# Mutations in a minibinder directed at CheW

A proline in a surface loop marks one edge of the site examined on chemotaxis protein CheW, beside leucine-bearing strands and a C-terminal helix. The starting binder was a helical protein of 63 residues. All structures and binding effects described here were computed, and none was observed experimentally.

Target sequence: MADITTLSDLVDQPFRLLQELDRRCRQAAAGRQQEATLETGDEWVGVGMRMGEHNILVPREEVREVLPMPDLARVPGARAWLLGLANVRGQLLSVVDLRQLGGGESTPLDRRSRVIAVKHPEIPAGLLVSEVRGFRRFQSDEAVDEANDELGAEFRPFVRGAFRRGEEYWTVLSFRDLVESQLFLQAAQ

Starting binder: MSELLAALLPGAMGHIYRLRRIQRRWYEENGGRPPTNEEVDRLAEQIPDPEFREIFKKLFKKQ

Modelled complex:
Amino acid sequence: MADITTLSDLVDQPFRLLQELDRRCRQAAAGRQQEATLETGDEWVGVGMRMGEHNILVPREEVREVLPMPDLARVPGARAWLLGLANVRGQLLSVVDLRQLGGGESTPLDRRSRVIAVKHPEIPAGLLVSEVRGFRRFQSDEAVDEANDELGAEFRPFVRGAFRRGEEYWTVLSFRDLVESQLFLQAAQ
Amino acid sequence: MSELLAALLPGAMGHIYRLRRIQRRWYEENGGRPPTNEEVDRLAEQIPDPEFREIFKKLFKKQ
Repeated sequence: MADITTLSDLVDQPFRLLQELDRRCRQAAAGRQQEATLETGDEWVGVGMRMGEHNILVPREEVREVLPMPDLARVPGARAWLLGLANVRGQLLSVVDLRQLGGGESTPLDRRSRVIAVKHPEIPAGLLVSEVRGFRRFQSDEAVDEANDELGAEFRPFVRGAFRRGEEYWTVLSFRDLVESQLFLQAAQ
Repeated sequence: MSELLAALLPGAMGHIYRLRRIQRRWYEENGGRPPTNEEVDRLAEQIPDPEFREIFKKLFKKQ
């Protein structure tokens, strides 16, 4: 009886499913023993940041860079949360307040605020957050089920998992999927 | 995205896509060299909306 967790139990939690598949692959390799090379492949790494009072994590491969707020050109007729356009080394970014995009209050601008340039092959976008907390590493045993609508209903389709460490709760958001979404594209309606 | 597809996007998003496409195409065709201010003026002629034309110039002209 090697493992009673059924993969079908995780079909609606792709982050947990990927973790479980990785764990099973390592466990199968260890069972063969002749060529066992232990790997530390159960660590998860992302960029930690704050949106309002919430701790969020973004997969590190989805972050191109972290910028201070650039000079912006306002966009006529756009929603309030499309803060403007910026030229960042010849690339035209749409800069959006992440918190307002989700229906919350505007993010105060201060010296801790940062714009996250999203790594995306087609959509140059920046998302304003309250603070960047640096790279964060979590072990698979720190993964927890997502709290219901912790960040609100608008972000639910983009939540990919969660971690708990002590009193801190961290929600994983896909920024790549967010900037592709109808929610984001409505910025100029 | 083609000019026709950009025209189908609602509101200012279509304008933003046009600005992006103009800038991206210029860089691809010119080996990554930023346009001169005269070249920015010429590129901006492709932008029918005068407010977005001025936004393009403000974003891409050198001081």

Initially, binder helix 2 ran past target Leu185, Val75, Leu92 and Gly90, while helix 4 covered target Pro76 and the strand around Leu85. Each design was made from the current lead and compared with it.

## Isoleucine 55 to valine

With isoleucine 55 changed to valine, predicted binding came out stronger than for the starting binder. Both side chains packed against target Pro76 from helix 4. Binder Lys58 gained contact with target Ala73, while binder Phe60 lost target Leu92. Valine keeps the branched, nonpolar shape with one less carbon, which may have let the helix sit more comfortably against the loop. This design became the current lead.

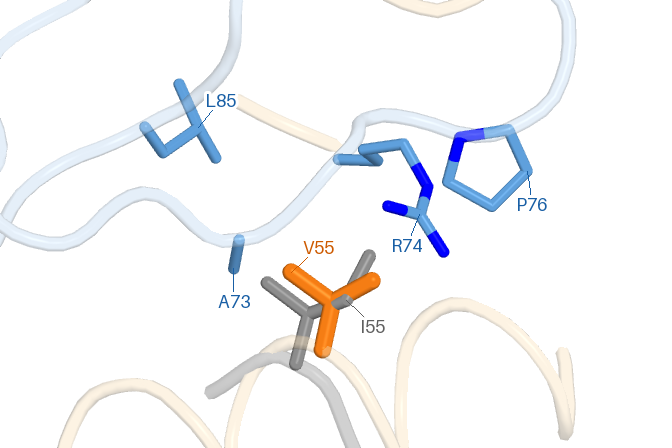
Isoleucine 55 to valine near target Ala73, Arg74, Pro76 and Leu85, with the old side chain gray, the new one orange and target residues blue. In every panel, a dashed line is a polar contact in that particular model; the text goes by what most predictions agree on, which may be fewer bonds.

## Serine 2 to leucine, leucine 9 to phenylalanine, alanine 12 to proline, arginine 20 to glutamine

In the model, these four mutations appeared to make the binder better at binding CheW. Positions 2 and 9 had lacked steady contacts, but Leu2 now reached target Pro124, and Phe9 met target Leu185 and Gln186. Pro12, which has no amide hydrogen to donate, traded a backbone hydrogen bond with target Ala188 for packing against Gly77, Ala78 and Ala188. Gln20 kept arginine's hydrogen bonds to the backbone of target Leu92 and Pro124 but lost the one to Ser94. Broader nonpolar coverage may explain the gain, though no mutation could be credited individually. All four were carried forward.

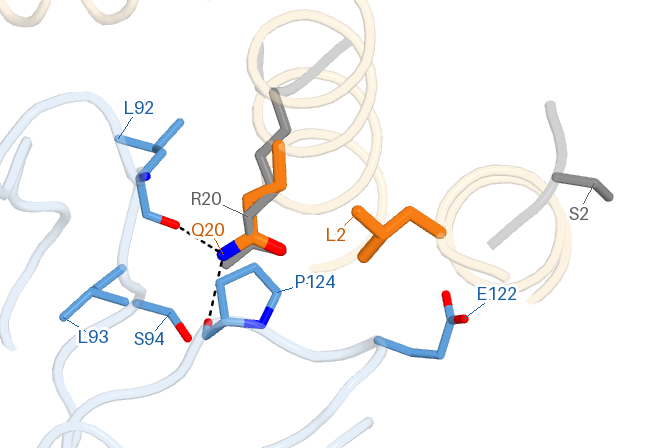
Arginine 20 to glutamine and serine 2 to leucine, with target Leu92, Ser94, Glu122 and Pro124.

## Methionine 1 to glutamine, proline 12 to glutamate, tyrosine 27 to isoleucine, leucine 59 to phenylalanine

Predicted binding suffered greatly under these mutations, and the binder could not be placed reliably. In the current lead, Met1 had touched target Glu122, Tyr27 had rested on target Gly90, and Pro12 had lain against small target residues. Leu59 had nestled among target Ala73, Leu85, Ala86 and Leu92. A charge at position 12 or a rigid ring at 59 could have disrupted that packing, but the cause was unresolved. The design was discarded.

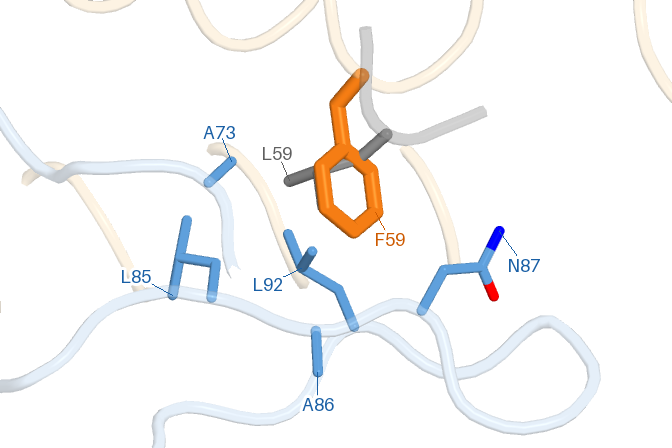
Leucine 59 to phenylalanine, with target Ala73, Leu85, Ala86, Asn87 and Leu92.

## Phenylalanine 9 to glutamate, methionine 13 to phenylalanine, glutamine 23 to valine, valine 55 to tryptophan

With this set, computed binding came out far weaker than for the current lead. Glu9 lost the contacts with target Leu185 and Gln186, and position 13 shifted from target Ala187 and Ala188 to Leu185. Val23 touched target Leu92 but could not reproduce glutamine's hydrogen bond to the Gly90 backbone. Trp55 spread across target Ala73 through Pro76 and Leu85 and hydrogen-bonded to the Arg74 backbone. That wider footprint evidently did not offset the costs of the combination, and the lead was retained.

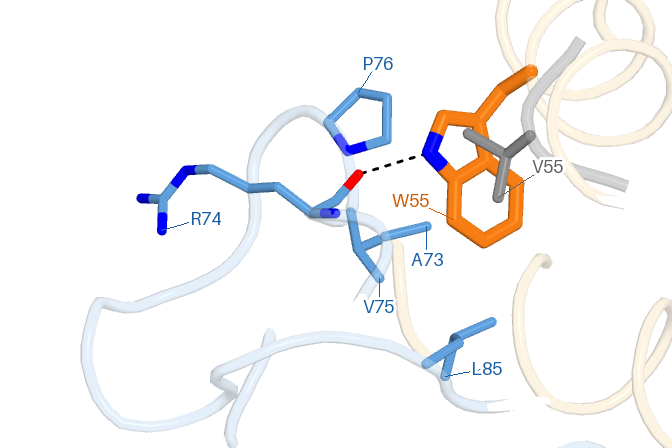
Valine 55 to tryptophan, with target Ala73, Arg74, Val75, Pro76 and Leu85.

## Leucine 2 to glutamate, proline 12 to lysine, glutamine 23 to histidine, leucine 59 to phenylalanine

These mutations appeared to leave the modelled binder much worse at binding, with no dependable pose from which to read contacts. They replaced the side chains that had packed on target Pro124, bonded to Gly90, and lain against Ala78 and Leu85. Like the earlier design without a reliable pose, this one combined a charge at position 12 with Phe59, so both were suspect but neither was isolated. It was set aside.

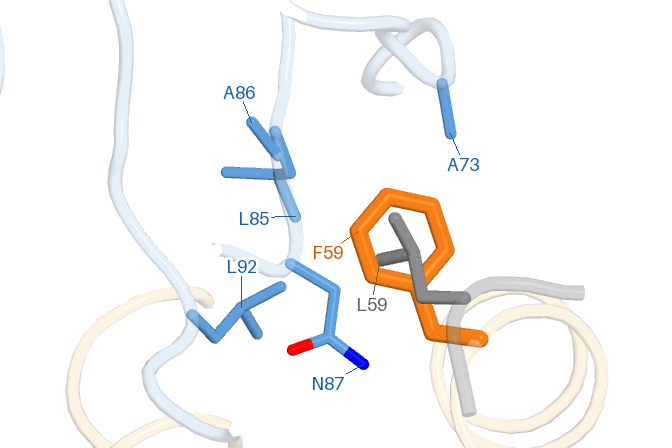
Leucine 59 to phenylalanine beside target Ala73, Leu85, Asn87 and Leu92.

## Lysine 61 to tyrosine

As for lysine 61 to tyrosine, predicted binding was essentially unaffected. Neither side chain made steady target contact from the binder's C-terminal loop, so the aromatic ring presumably had nothing to cover. Lysine was kept.

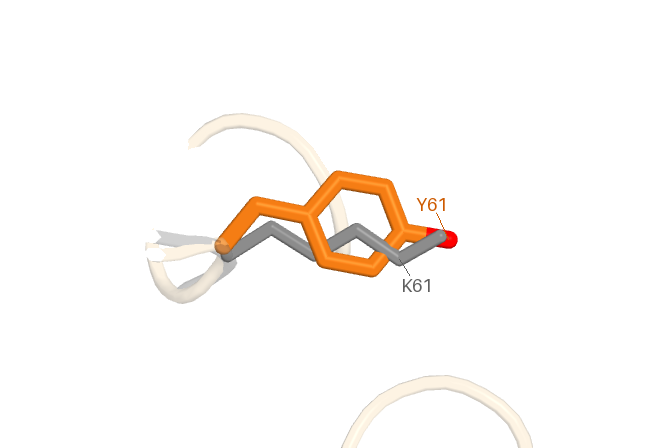
Lysine 61 to tyrosine, with no target residue near enough to draw.

## Proline 12 to alanine, methionine 13 to leucine, glutamine 20 to tyrosine, valine 55 to leucine

With these substitutions, predicted binding came out weaker than for the current lead. Ala12 and Leu13 formed backbone hydrogen bonds with target Ala188, but proline's packing on Gly77 and Ala78 disappeared. Tyr20 still lay against target Leu92 and Pro124, without the backbone hydrogen bonds that glutamine's amide had supplied. Leu55 left target Pro76 for Ala73 and Val75. Any of these losses might have contributed, and the design was dropped.

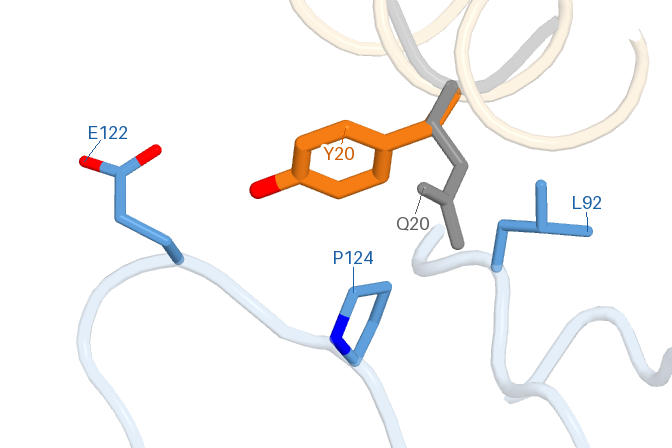
Glutamine 20 to tyrosine near target Leu92, Glu122 and Pro124, with the old binder superimposed on the new pose.

## Phenylalanine 9 to leucine

In the model, returning phenylalanine 9 to leucine left the binder no better or worse at binding. Contacts from this loop position to target Leu185 and Gln186 vanished, as did binder Tyr17's hydrogen bond to the Leu185 backbone. These interactions therefore seemed dispensable, although Phe9 stayed in the lead.

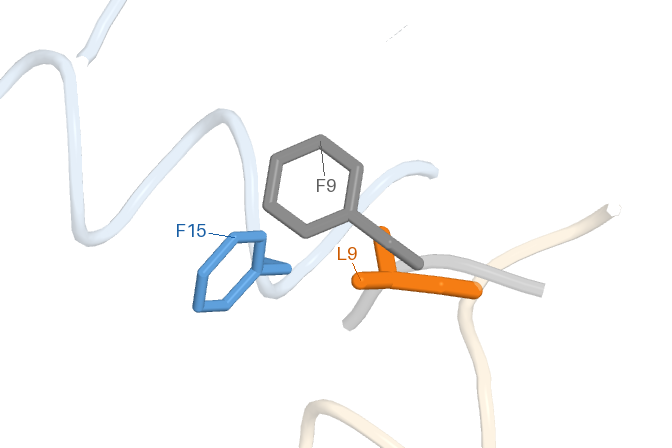
Phenylalanine 9 to leucine near target Phe15, with the old binder superimposed on the new pose.

## Phenylalanine 60 to methionine

On changing phenylalanine 60 to methionine, computed binding improved. In the current lead, the ring had touched target Asn87, Gly90 and Leu92 from helix 4. Methionine touched only Leu92, but binder Gln23 and Phe56 now packed on that leucine too. The slimmer, flexible side chain probably allowed its neighbours to close around it. This design became the current lead.

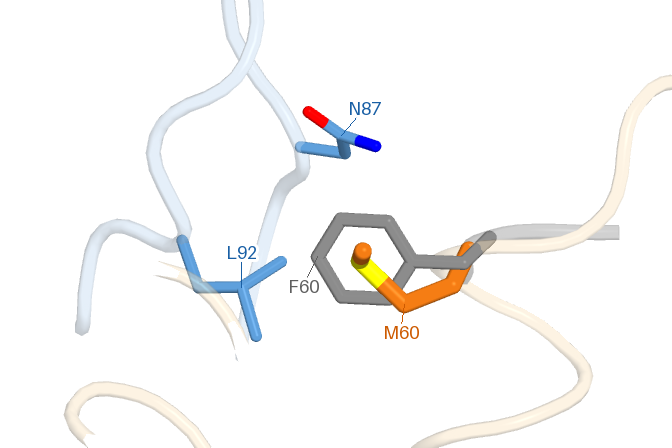
Phenylalanine 60 to methionine near target Asn87 and Leu92, with the old binder superimposed on the new pose.

## Phenylalanine 9 to tyrosine, glutamate 51 to tyrosine, phenylalanine 52 to leucine, leucine 59 to methionine

With these four mutations, modelled binding came out far weaker than for the current lead. Tyr9 added a hydrogen bond to target Gln182, Tyr51 stayed on target Pro76, and Met59 preserved leucine's contacts while also packing on target Asn87. However, Leu52 lost phenylalanine's contact with target Val75, and binder Val55 came away from Pro76. Looser packing on this loop was a plausible cause, though the contacts did not fully explain so large a drop. None of the mutations was kept.

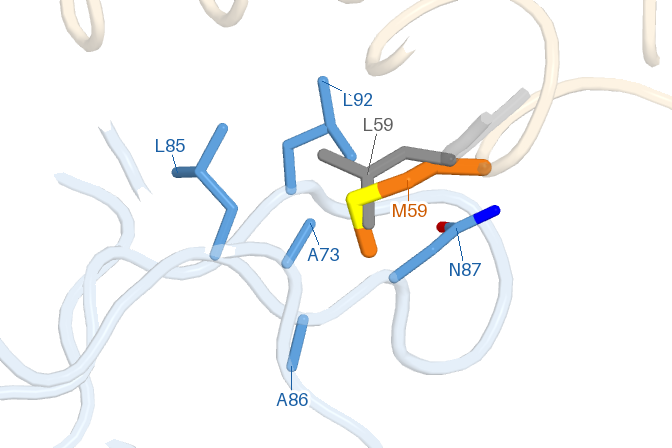
Leucine 59 to methionine, with target Ala73, Leu85, Ala86, Asn87 and Leu92.

## Alanine 7 to arginine

Alanine 7 to arginine appeared to leave predicted binding where it was. This helix 1 position had no steady target contact before or after, so the added charge probably faced solvent. Alanine was retained.

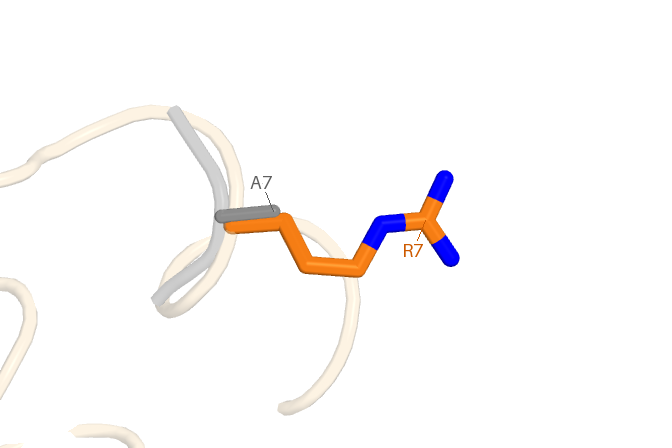
Alanine 7 to arginine, with no target residue within drawing range.

## Glutamine 46 to glutamate

In the case of glutamine 46 to glutamate, computed binding was about the same. The position lay on helix 3, where neither the amide nor the acid engaged the target. The lead was unchanged.

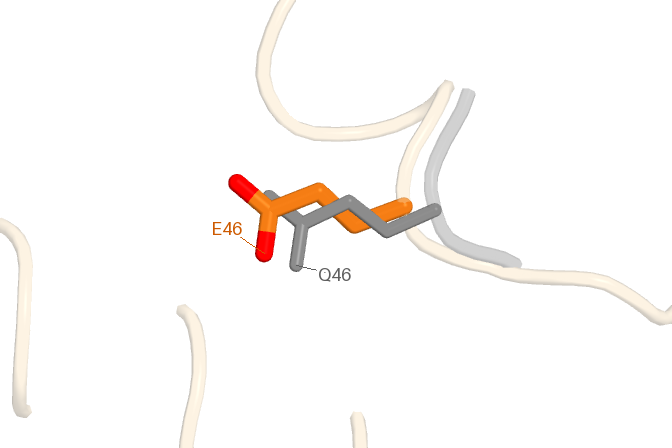
Glutamine 46 to glutamate, with no target residue close enough to show.

## Leucine 5 to arginine, phenylalanine 9 to tyrosine, glutamate 51 to lysine, valine 55 to phenylalanine

With this combination, predicted binding came out weaker than for the current lead. Arg5 touched target Ile123 instead of Leu18 and Leu185, Tyr9 kept only target Leu185, and Lys51 lost target Pro76. Phe55 covered much the same surface as tryptophan had, while binder Pro12 lost target Gly77 and Ala188. Bulk at position 55 may have shifted the binder along the loop, but the new charges were also possible causes. The design was not adopted.

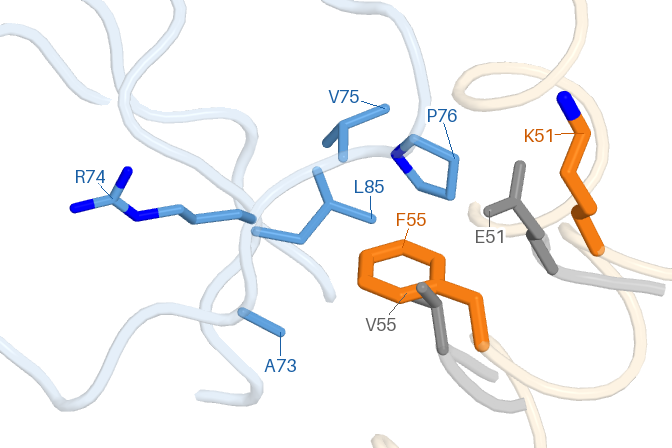
Valine 55 to phenylalanine and glutamate 51 to lysine, with target Ala73, Arg74, Val75, Pro76 and Leu85.

## Phenylalanine 9 to serine

In the model, phenylalanine 9 to serine made little difference to binding. The small polar side chain only grazed target Leu185 and no longer met Gln186, while binder Leu5 gained target Ile123. Together with the leucine result, this suggested that position 9 did not need an aromatic ring. The lead was retained.

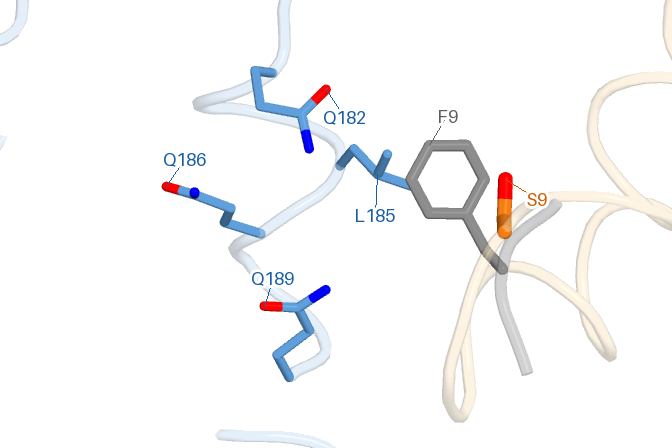
Phenylalanine 9 to serine, with target Gln182, Leu185, Gln186 and Gln189.

## Methionine 1 to proline, tyrosine 17 to phenylalanine, tyrosine 27 to serine, glutamate 51 to aspartate

Under these mutations, predicted binding improved. Pro1 lost methionine's contact with target Leu18 and only brushed Glu122. Phe17 remained on target Leu185 without tyrosine's hydrogen bond, Ser27 gave up target Gly90, and Asp51 kept both its charge and its contact with target Pro76. Binder Met13 gained target Leu185, while binder Leu5 left it for Ile123. These mixed changes did not clearly explain the gain. All four mutations were carried forward.

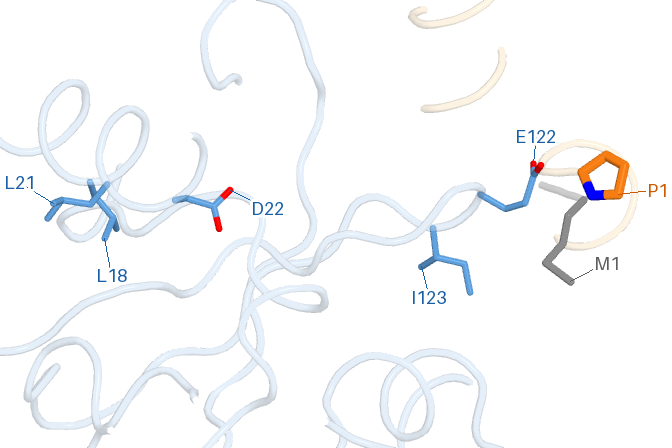
Methionine 1 to proline, with target Leu18, Leu21, Asp22, Glu122 and Ile123.

## The final design and the needs of the site

This last design was the best overall, with a confidently modelled interface and far better predicted binding than the starting binder.

Final binder: PLELLAALFPGPMGHIFRLQRIQRRWSEENGGRPPTNEEVDRLAEQIPDPDFREVFKKLMKKQ

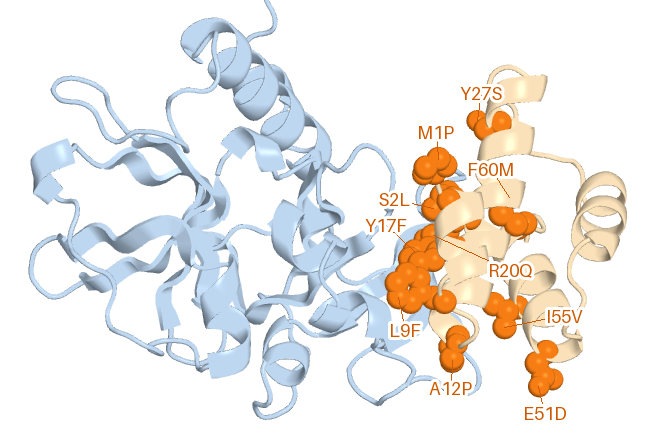
The final complex, with the target pale blue, the binder pale orange and side chains differing from the start as orange spheres.

The predictions favored closely fitted nonpolar side chains on helix 4. Binder Phe52 and Val55, joined by Asp51, covered the target's Val75–Pro76 loop. Leu59 sat among target Ala73, Leu85, Ala86 and Leu92, with a backbone hydrogen bond to Asn87, and Phe56 and Met60 also packed on Leu92. The compact valine at 55 and the flexible methionine at 60 had the firmest support, since each improved predicted binding alone.

On helix 2, the favored design placed Pro12 against target Gly77, Ala78 and Ala188, Ile16 against Val75 and Leu82, and Met13 and Phe17 against Leu185. Its polar residues met exposed backbone: Gln20 bonded to target Leu92 and Pro124, Gln23 to Gly90, and Arg24 to Glu122, with which it also formed a salt bridge. Positions 7, 9, 46 and 61 tolerated the single mutations tried.

The predictions argued against larger residues at 55, a charge at 12, replacing Leu59 or Phe52, and giving up the glutamines at 20 and 23, although each was tested only alongside other mutations. Overall, they favored a close fit over simply touching more of the target.